# Reading a minibinder interface, mutation by mutation

A phenylalanine sits on a loop of the target, a DUF3833 family protein, offering its flat, greasy ring to a partner. Here that partner is a 63-residue minibinder with three helices.

Target sequence: MTIQSLRPMPRILFLFAAALIASSGTTQAQLEAAPTGRNFDPVAFFSGSTEGRGVLKKTFSAKQTTHVTGVGTMRADGHLIIDQEVRIEGEKIQNRHWQLHEVRPGNFSGTISDAKGVVTAAVAGNRLNISYKMKDGGMSVVQVLTMAADGRSVHNTMKIKKFGIVFATLDETIRKV

Starting binder: MTEKDKKLLERYKKLVKKVEEEMKKNGSSFPFIAKDVKALEKFKDNPEEFERLVELIKEKNKQ

A model of the two together, with the target as the first chain:
Amino acid sequence: MTIQSLRPMPRILFLFAAALIASSGTTQAQLEAAPTGRNFDPVAFFSGSTEGRGVLKKTFSAKQTTHVTGVGTMRADGHLIIDQEVRIEGEKIQNRHWQLHEVRPGNFSGTISDAKGVVTAAVAGNRLNISYKMKDGGMSVVQVLTMAADGRSVHNTMKIKKFGIVFATLDETIRKV
Amino acid sequence: MTEKDKKLLERYKKLVKKVEEEMKKNGSSFPFIAKDVKALEKFKDNPEEFERLVELIKEKNKQ
Repeated sequence: MTIQSLRPMPRILFLFAAALIASSGTTQAQLEAAPTGRNFDPVAFFSGSTEGRGVLKKTFSAKQTTHVTGVGTMRADGHLIIDQEVRIEGEKIQNRHWQLHEVRPGNFSGTISDAKGVVTAAVAGNRLNISYKMKDGGMSVVQVLTMAADGRSVHNTMKIKKFGIVFATLDETIRKV
Repeated sequence: MTEKDKKLLERYKKLVKKVEEEMKKNGSSFPFIAKDVKALEKFKDNPEEFERLVELIKEKNKQ
């Protein structure tokens, strides 16, 4: 946990003691490039614009490239809103709307427009573990996001499961724009 | 993989396409994964075929 956390609440805070970190805009690279036990800060990473590129793999299908753009904003009530445009090779463009809030340090709850019930996300060191169920098909989704050493990108590994089977995986690199 | 397995997978894949068409007809805008899951779900009424499909999918995922 460590520390700063990375961080407290009321949501607004993203905050934190980590003012030192933010004040080091000069040290954006330091903050983002220093994997020294520093927790992944989802609010800091997803606020503003991001771009993800990856490969989606489904059983019995050819791999498909993916391109995801996202815009995140913090509302006055402490909720992080993320709007994504999801482009998957050969598919119609899709939009996903996330709404997350920190329920205790490093632990988030919320919703996604295509998920049923509660979405949970928990920080563990340089990783963020996200779990939810999809509305359509009742599939379970697990995403593990790992902050890269440069502090400017995140590797996202996503698995979509049901019946004890992985139906799809995504390997994606997400960058701050 | 046996000839019986190949025919079972073929039936499954055809059903996936039918499910996708039904989902699009009913207004689903995001069928790209749910179709596969829903198609497998339709085999639950035949437990032997369902379990065999699960095994075949797991085997393919290891390749």

The ring belongs to the target's Phe60, which the binder's first and third helices approach. The second helix lies across the target's Met139, Lys162, Phe163 and Phe167. No affinity measurements back what follows: structures and outcomes alike are predictions. Each variant is built on the reference, the best design so far, and compared with it.

## 1. D36Q+D45E

Binder Asp36, in helix 2, rests on the target's Phe167, while Asp45 makes no lasting contact. Which way does D36Q+D45E shift affinity?

Upward, by prediction, and this variant becomes the reference. Gln36 keeps Phe167 and hydrogen bonds to the backbone of target Thr59, plausibly because it is longer and can donate a hydrogen bond. Glu45 makes no steady contact. The whole pose shifts too, bringing binder Ser29 to target Lys58 and Glu91, so neither mutation earns sole credit.

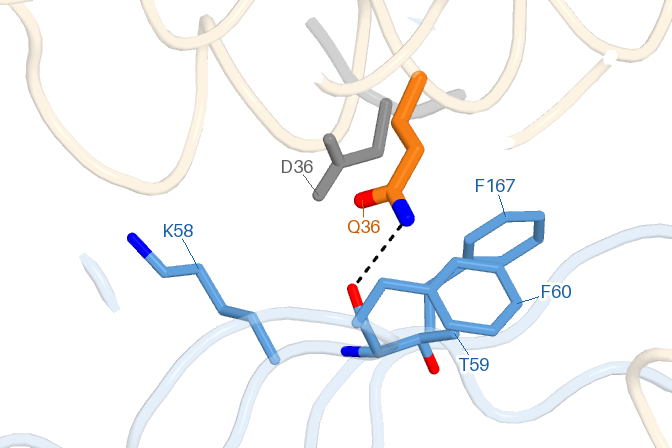
D36Q near target Lys58, Thr59, Phe60 and Phe167, with the old side chain gray, the new one orange and the target's residues blue. In every panel, a dashed line is a polar contact in that particular model; the text follows the consensus of the predictions, so the two can differ.

## 2. Y12L

In the new reference, Tyr12 of helix 1 lies against the target's Phe60. Would Y12L be a step backward?

Yes, predicted binding worsens sharply. Leucine still touches Phe60, and binder Val16 and Gln36 now reach it too, but Lys13 loses the ring and Gln36 loses its hydrogen bond. Hydrophobicity alone seems insufficient here.

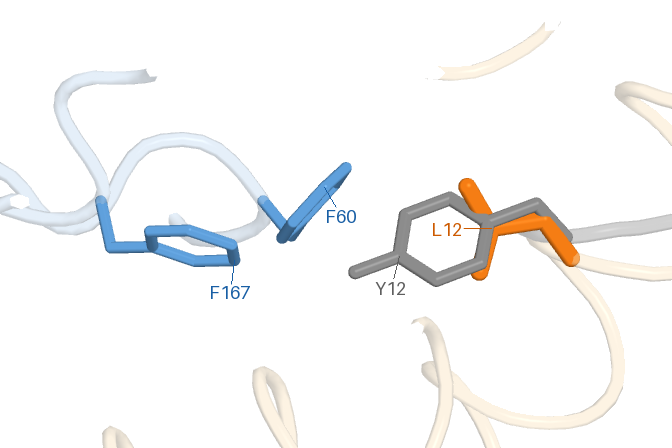
Y12L with target Phe60 and Phe167.

## 3. V37Y

Val37, in helix 2, nestles among the target's Met139, Lys162 and Phe167. How does V37Y change binding?

It severely erodes modelled binding. Tyrosine adds a contact with target Phe163, but binder Ile33 and Leu40 each lose an aromatic partner, and Lys38 loses its salt bridge to target Asp136. The ring probably crowds a space suited to valine.

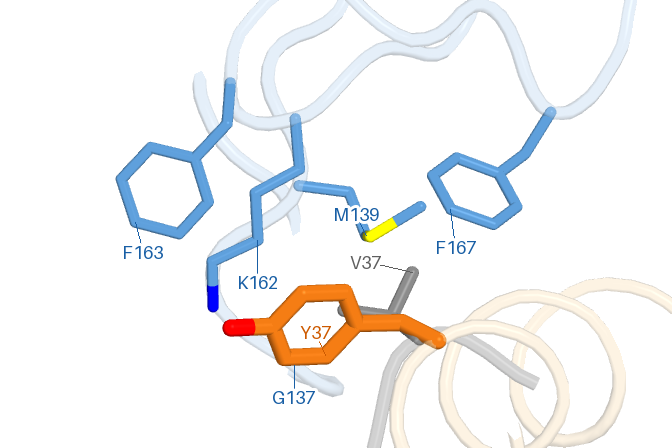
V37Y among target Met139, Lys162, Phe163 and Phe167.

## 4. N26E+N61S

Asn26, in a binder loop, grazes the target's Lys92. Asn61, in helix 3, hydrogen bonds to target Thr59 and the backbone of Val166. How does N26E+N61S compare with the reference?

It probably underperforms. Glu26 still only grazes Lys92, and Ser61 makes neither hydrogen bond. Serine may be too short to span both partners, although the two mutations cannot be judged separately.

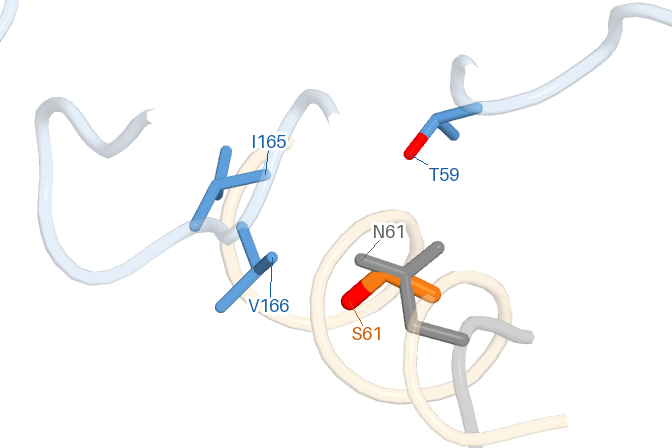
N61S beside target Thr59, Ile165 and Val166.

## 5. L9E

Leu9, in helix 1, now only brushes the target's Phe60. In which direction does L9E move affinity?

Steeply downward, the prediction says. Glu9 has no steady target contact, and in helix 3, Lys58 leaves target Ile165 while Asn61 loses its bond to target Thr59. Leucine may help hold the helices in position, a job a charged side chain does poorly.

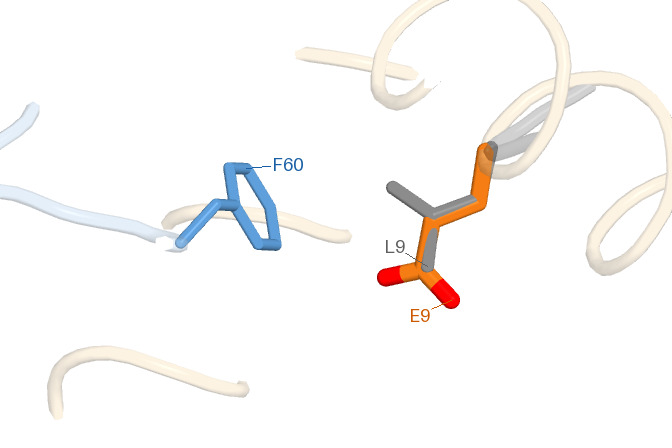
L9E and target Phe60.

## 6. K13D+F50L

Lys13, in helix 1, leans on the target's Phe60, and Phe50, in helix 3, meets the target's Phe163. Does K13D+F50L set the binder back?

Yes, predicted binding is much worse. Both contacts vanish, as does the bond from binder Asn61 to target Thr59. Aspartate lacks lysine's long hydrocarbon stem and leucine has less reach than phenylalanine, so either could be responsible.

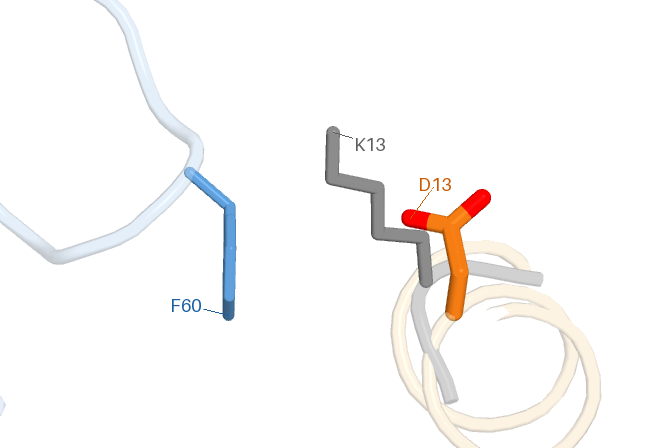
K13D and target Phe60.

## 7. K58L+N61T

The binder's Lys58, in helix 3, lies along target Gly164 and Ile165, while its Asn61 bridges target Thr59 and Val166. What does K58L+N61T do to binding?

It weakens predicted binding greatly. Leu58 retains only Ile165, and Thr61 just skims Thr59, with both hydrogen bonds gone. Threonine is polar, but probably cannot reproduce the reach of the amide. The leucine's share of the loss is unknown.

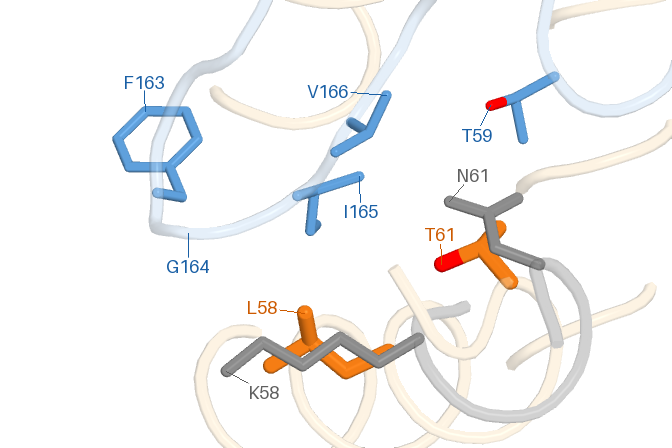
K58L+N61T with target Thr59, Gly164, Ile165 and Val166.

## 8. Y12F

Binder Tyr12 sits against the target's Phe60, and Y12F removes only its hydroxyl. How does this variant measure up?

It probably falls short of the reference, though by less than Y12L. Phe12 keeps the contact, yet binder Lys13 again loses Phe60 and Gln36 again loses its hydrogen bond. Together the two variants suggest that both ring and hydroxyl matter, although the contacts reveal no target partner for the hydroxyl.

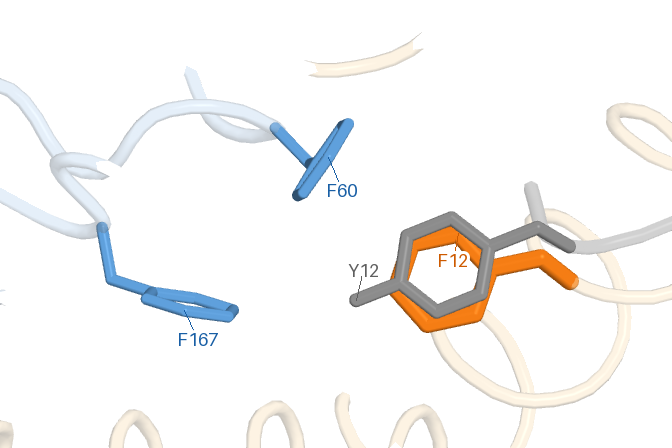
Y12F with target Phe60 and Phe167.

## 9. V37R+N61D

Binder Val37 fits among target Met139, Lys162 and Phe167, and binder Asn61 donates a hydrogen bond to the target's backbone. Where does V37R+N61D take affinity?

Far downward, according to the prediction. Arg37 adds bulk, as tyrosine did, and brings a positive charge close to Lys162. Asp61, normally unable to donate a hydrogen bond, makes neither of asparagine's bonds. Both are plausible causes.

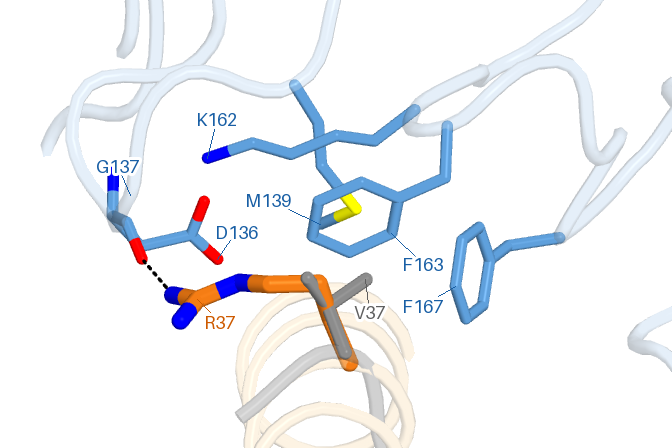
V37R among target Asp136, Met139, Lys162, Phe163 and Phe167.

## 10. N26D+L40D

The binder's loop residue Asn26 lightly touches target Lys92, and Leu40, in helix 2, rests on target Phe163. Would N26D+L40D lose ground?

Yes, a great deal in the prediction. The complex cannot be modelled with confidence, so there are no new contacts to interpret. A carboxylate facing an aromatic ring is a reasonable suspect, but that remains a guess.

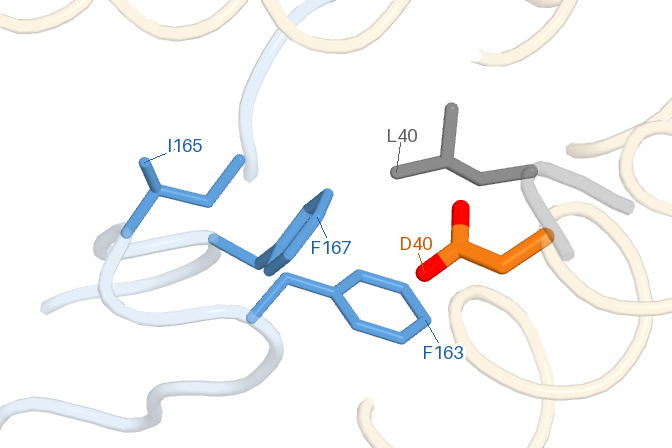
L40D with target Phe163, Ile165 and Phe167.

## 11. P31E

Pro31, early in helix 2, has no lasting contact with the target. How does P31E affect binding?

It boosts predicted binding, and this variant becomes the reference. Glu31 only grazes target Asp136, a like charge, while binder Ser28 gains a contact with target Gln94. These contacts explain little; replacing the rigid proline may let the start of the helix settle differently.

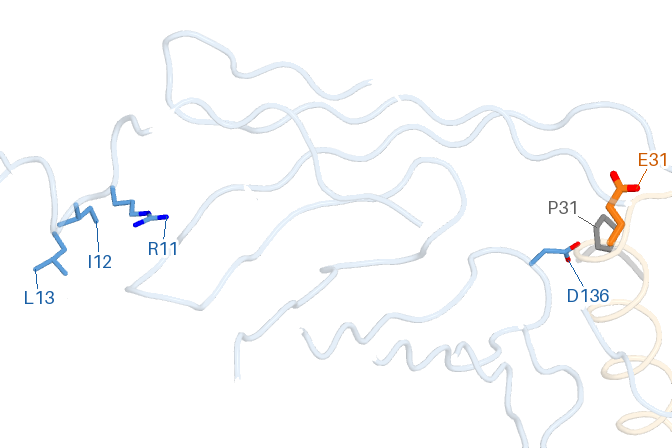
P31E with target Arg11, Ile12, Leu13 and Asp136.

## 12. L15Q

Leu15, in helix 1, does not engage the target. How does L15Q fare against the reference?

It probably matches the reference, which stays in place. Gln15 does not engage the target either, and the position appears to tolerate a polar side chain.

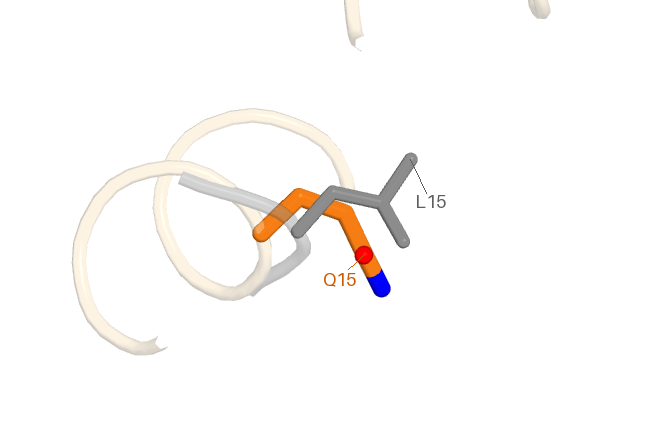
L15Q, with no target residue close enough to be drawn.

## 13. V19I+K60A

Val19, in helix 1, makes no steady target contact, and the binder's Lys60, in helix 3, now only brushes the target's Phe60. Which way does V19I+K60A push affinity?

Upward; affinity likely rises, and both mutations join the reference. Ala60 now sits against the ring, as do binder Leu9 and Val16, and binder Glu20 hydrogen bonds to target Ser61. The small alanine may let the ring settle between the helices. Ile19 stays off the target but could contribute through the binder's internal packing.

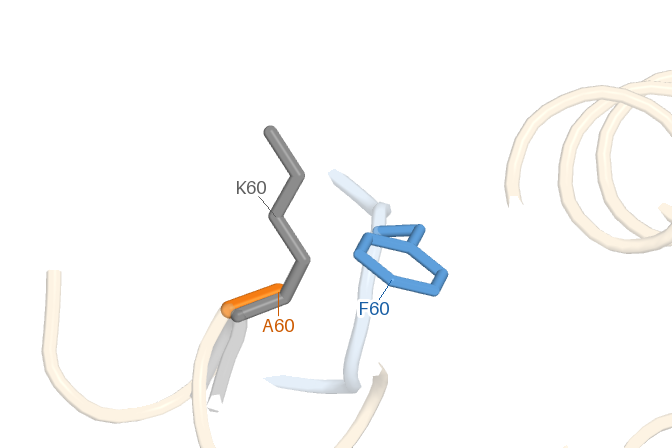
K60A and target Phe60.

## 14. K38Q+F50L

Lys38, in helix 2, forms a salt bridge with target Asp136, and binder Phe50 touches target Phe163. Is K38Q+F50L a step backward?

Yes, modelled binding worsens. Neither new side chain holds a target contact, and binder Lys44 also leaves Phe163. Losing the charge pair, the ring contact or both could account for it.

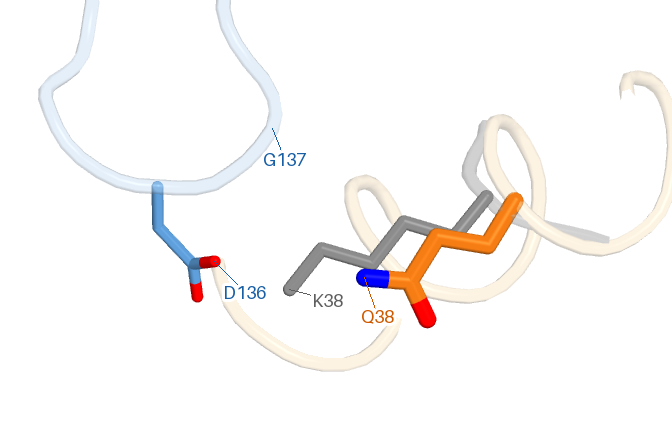
K38Q near target Asp136 and Gly137.

## 15. E41M

Glu41, in helix 2, forms a salt bridge with target Lys162 and lies against target Phe163. What happens to binding with E41M?

Predicted binding stays about as it is, and so does the reference. Methionine gives up the salt bridge but keeps Phe163. Perhaps the bridge is worth little, or nonpolar packing makes up for it.

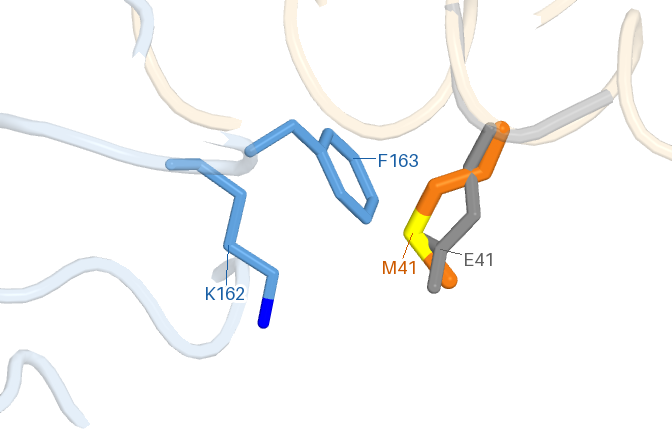
E41M with target Lys162 and Phe163.

## 16. K58M+N61Y

Binder Lys58 runs along target Gly164 and Ile165, and binder Asn61 hydrogen bonds to target Thr59 and Val166. How does K58M+N61Y stand against the reference?

It probably underperforms. Met58 preserves both of lysine's contacts, whereas Tyr61 touches its two partners without hydrogen bonding. Binder Leu9 and Val16 also slip off target Phe60. Suspicion again falls on replacing Asn61, though that change is never tested alone.

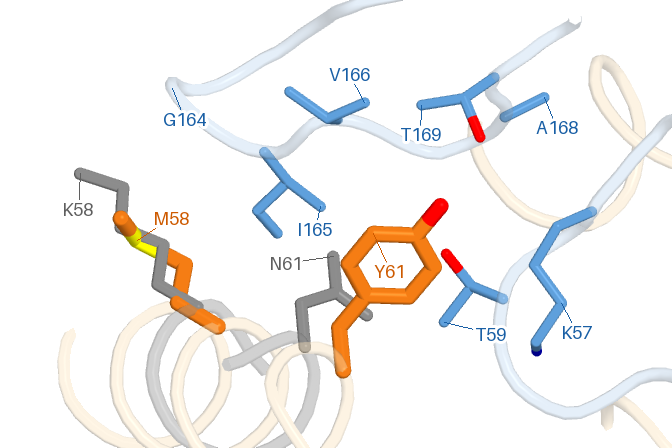
K58M+N61Y with target Thr59, Gly164, Ile165 and Val166.

## 17. E41I

Binder Glu41 still pairs with target Lys162 and touches target Phe163. In which direction does E41I shift affinity?

Neither; affinity is likely unchanged, and the reference stands. Isoleucine, like methionine, keeps Phe163 without the salt bridge, which suggests that the charge is dispensable when a nonpolar side chain takes its place.

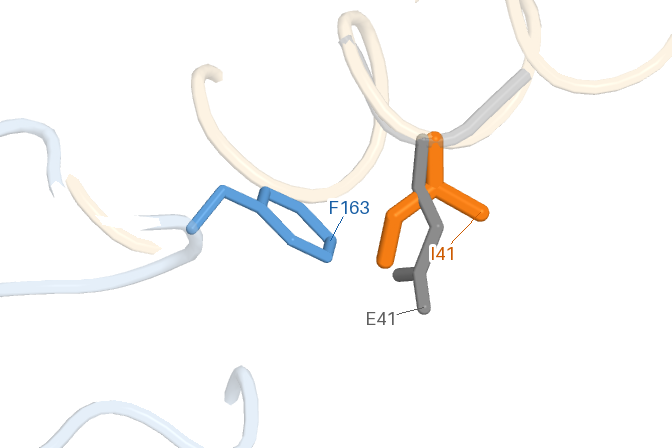
E41I beside target Phe163, with the old binder laid onto the new pose.

## What this target wants

The best design is variant 13, carrying V19I+P31E+D36Q+D45E+K60A. It is predicted to bind far better than the starting design, and its interface is modelled with confidence.

Final binder: MTEKDKKLLERYKKLVKKIEEEMKKNGSSFEFIAKQVKALEKFKENPEEFERLVELIKEANKQ

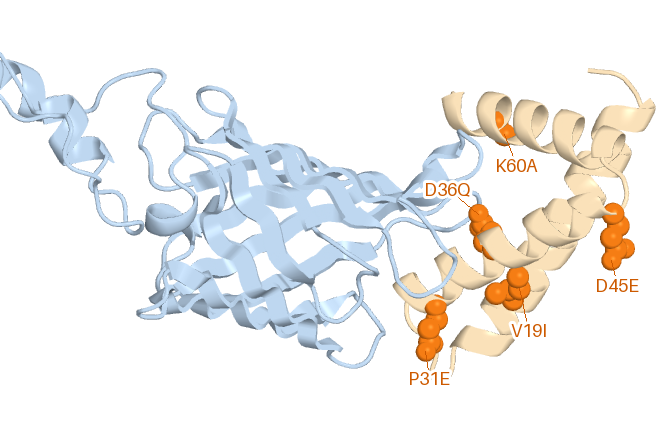
The whole final complex, with the target pale blue, the binder pale orange and the side chains that differ from the start as orange spheres.

The predictions favor a close, largely nonpolar cradle for the target's Phe60, built from binder Leu9, Tyr12, the stem of Lys13, Val16, Ile57 and a small Ala60. Position 12 does best as tyrosine, and position 9 should avoid an acid.

Along helix 2, they favor a compact Val37 among the target's Met139, Lys162 and Phe167, with Ile33 packed nearby. Binder Leu40 and Phe50 cover target Phe163, and Lys38 pairs with target Asp136; all three seem worth keeping, though they are only changed in pairs of mutations. Bulk at position 37 and an acid at position 40 are best avoided.

Amides suit the polar anchors in these models: binder Gln36 bonds to the backbone of target Thr59, and binder Asn61 bridges target Thr59 and Val166. Every variant lacking Asn61 is predicted to bind worse. Elsewhere in the binder, glutamate is favored over proline at position 31, position 15 accepts glutamine, and position 41 accepts glutamate, methionine or isoleucine, each lying against the target's Phe163.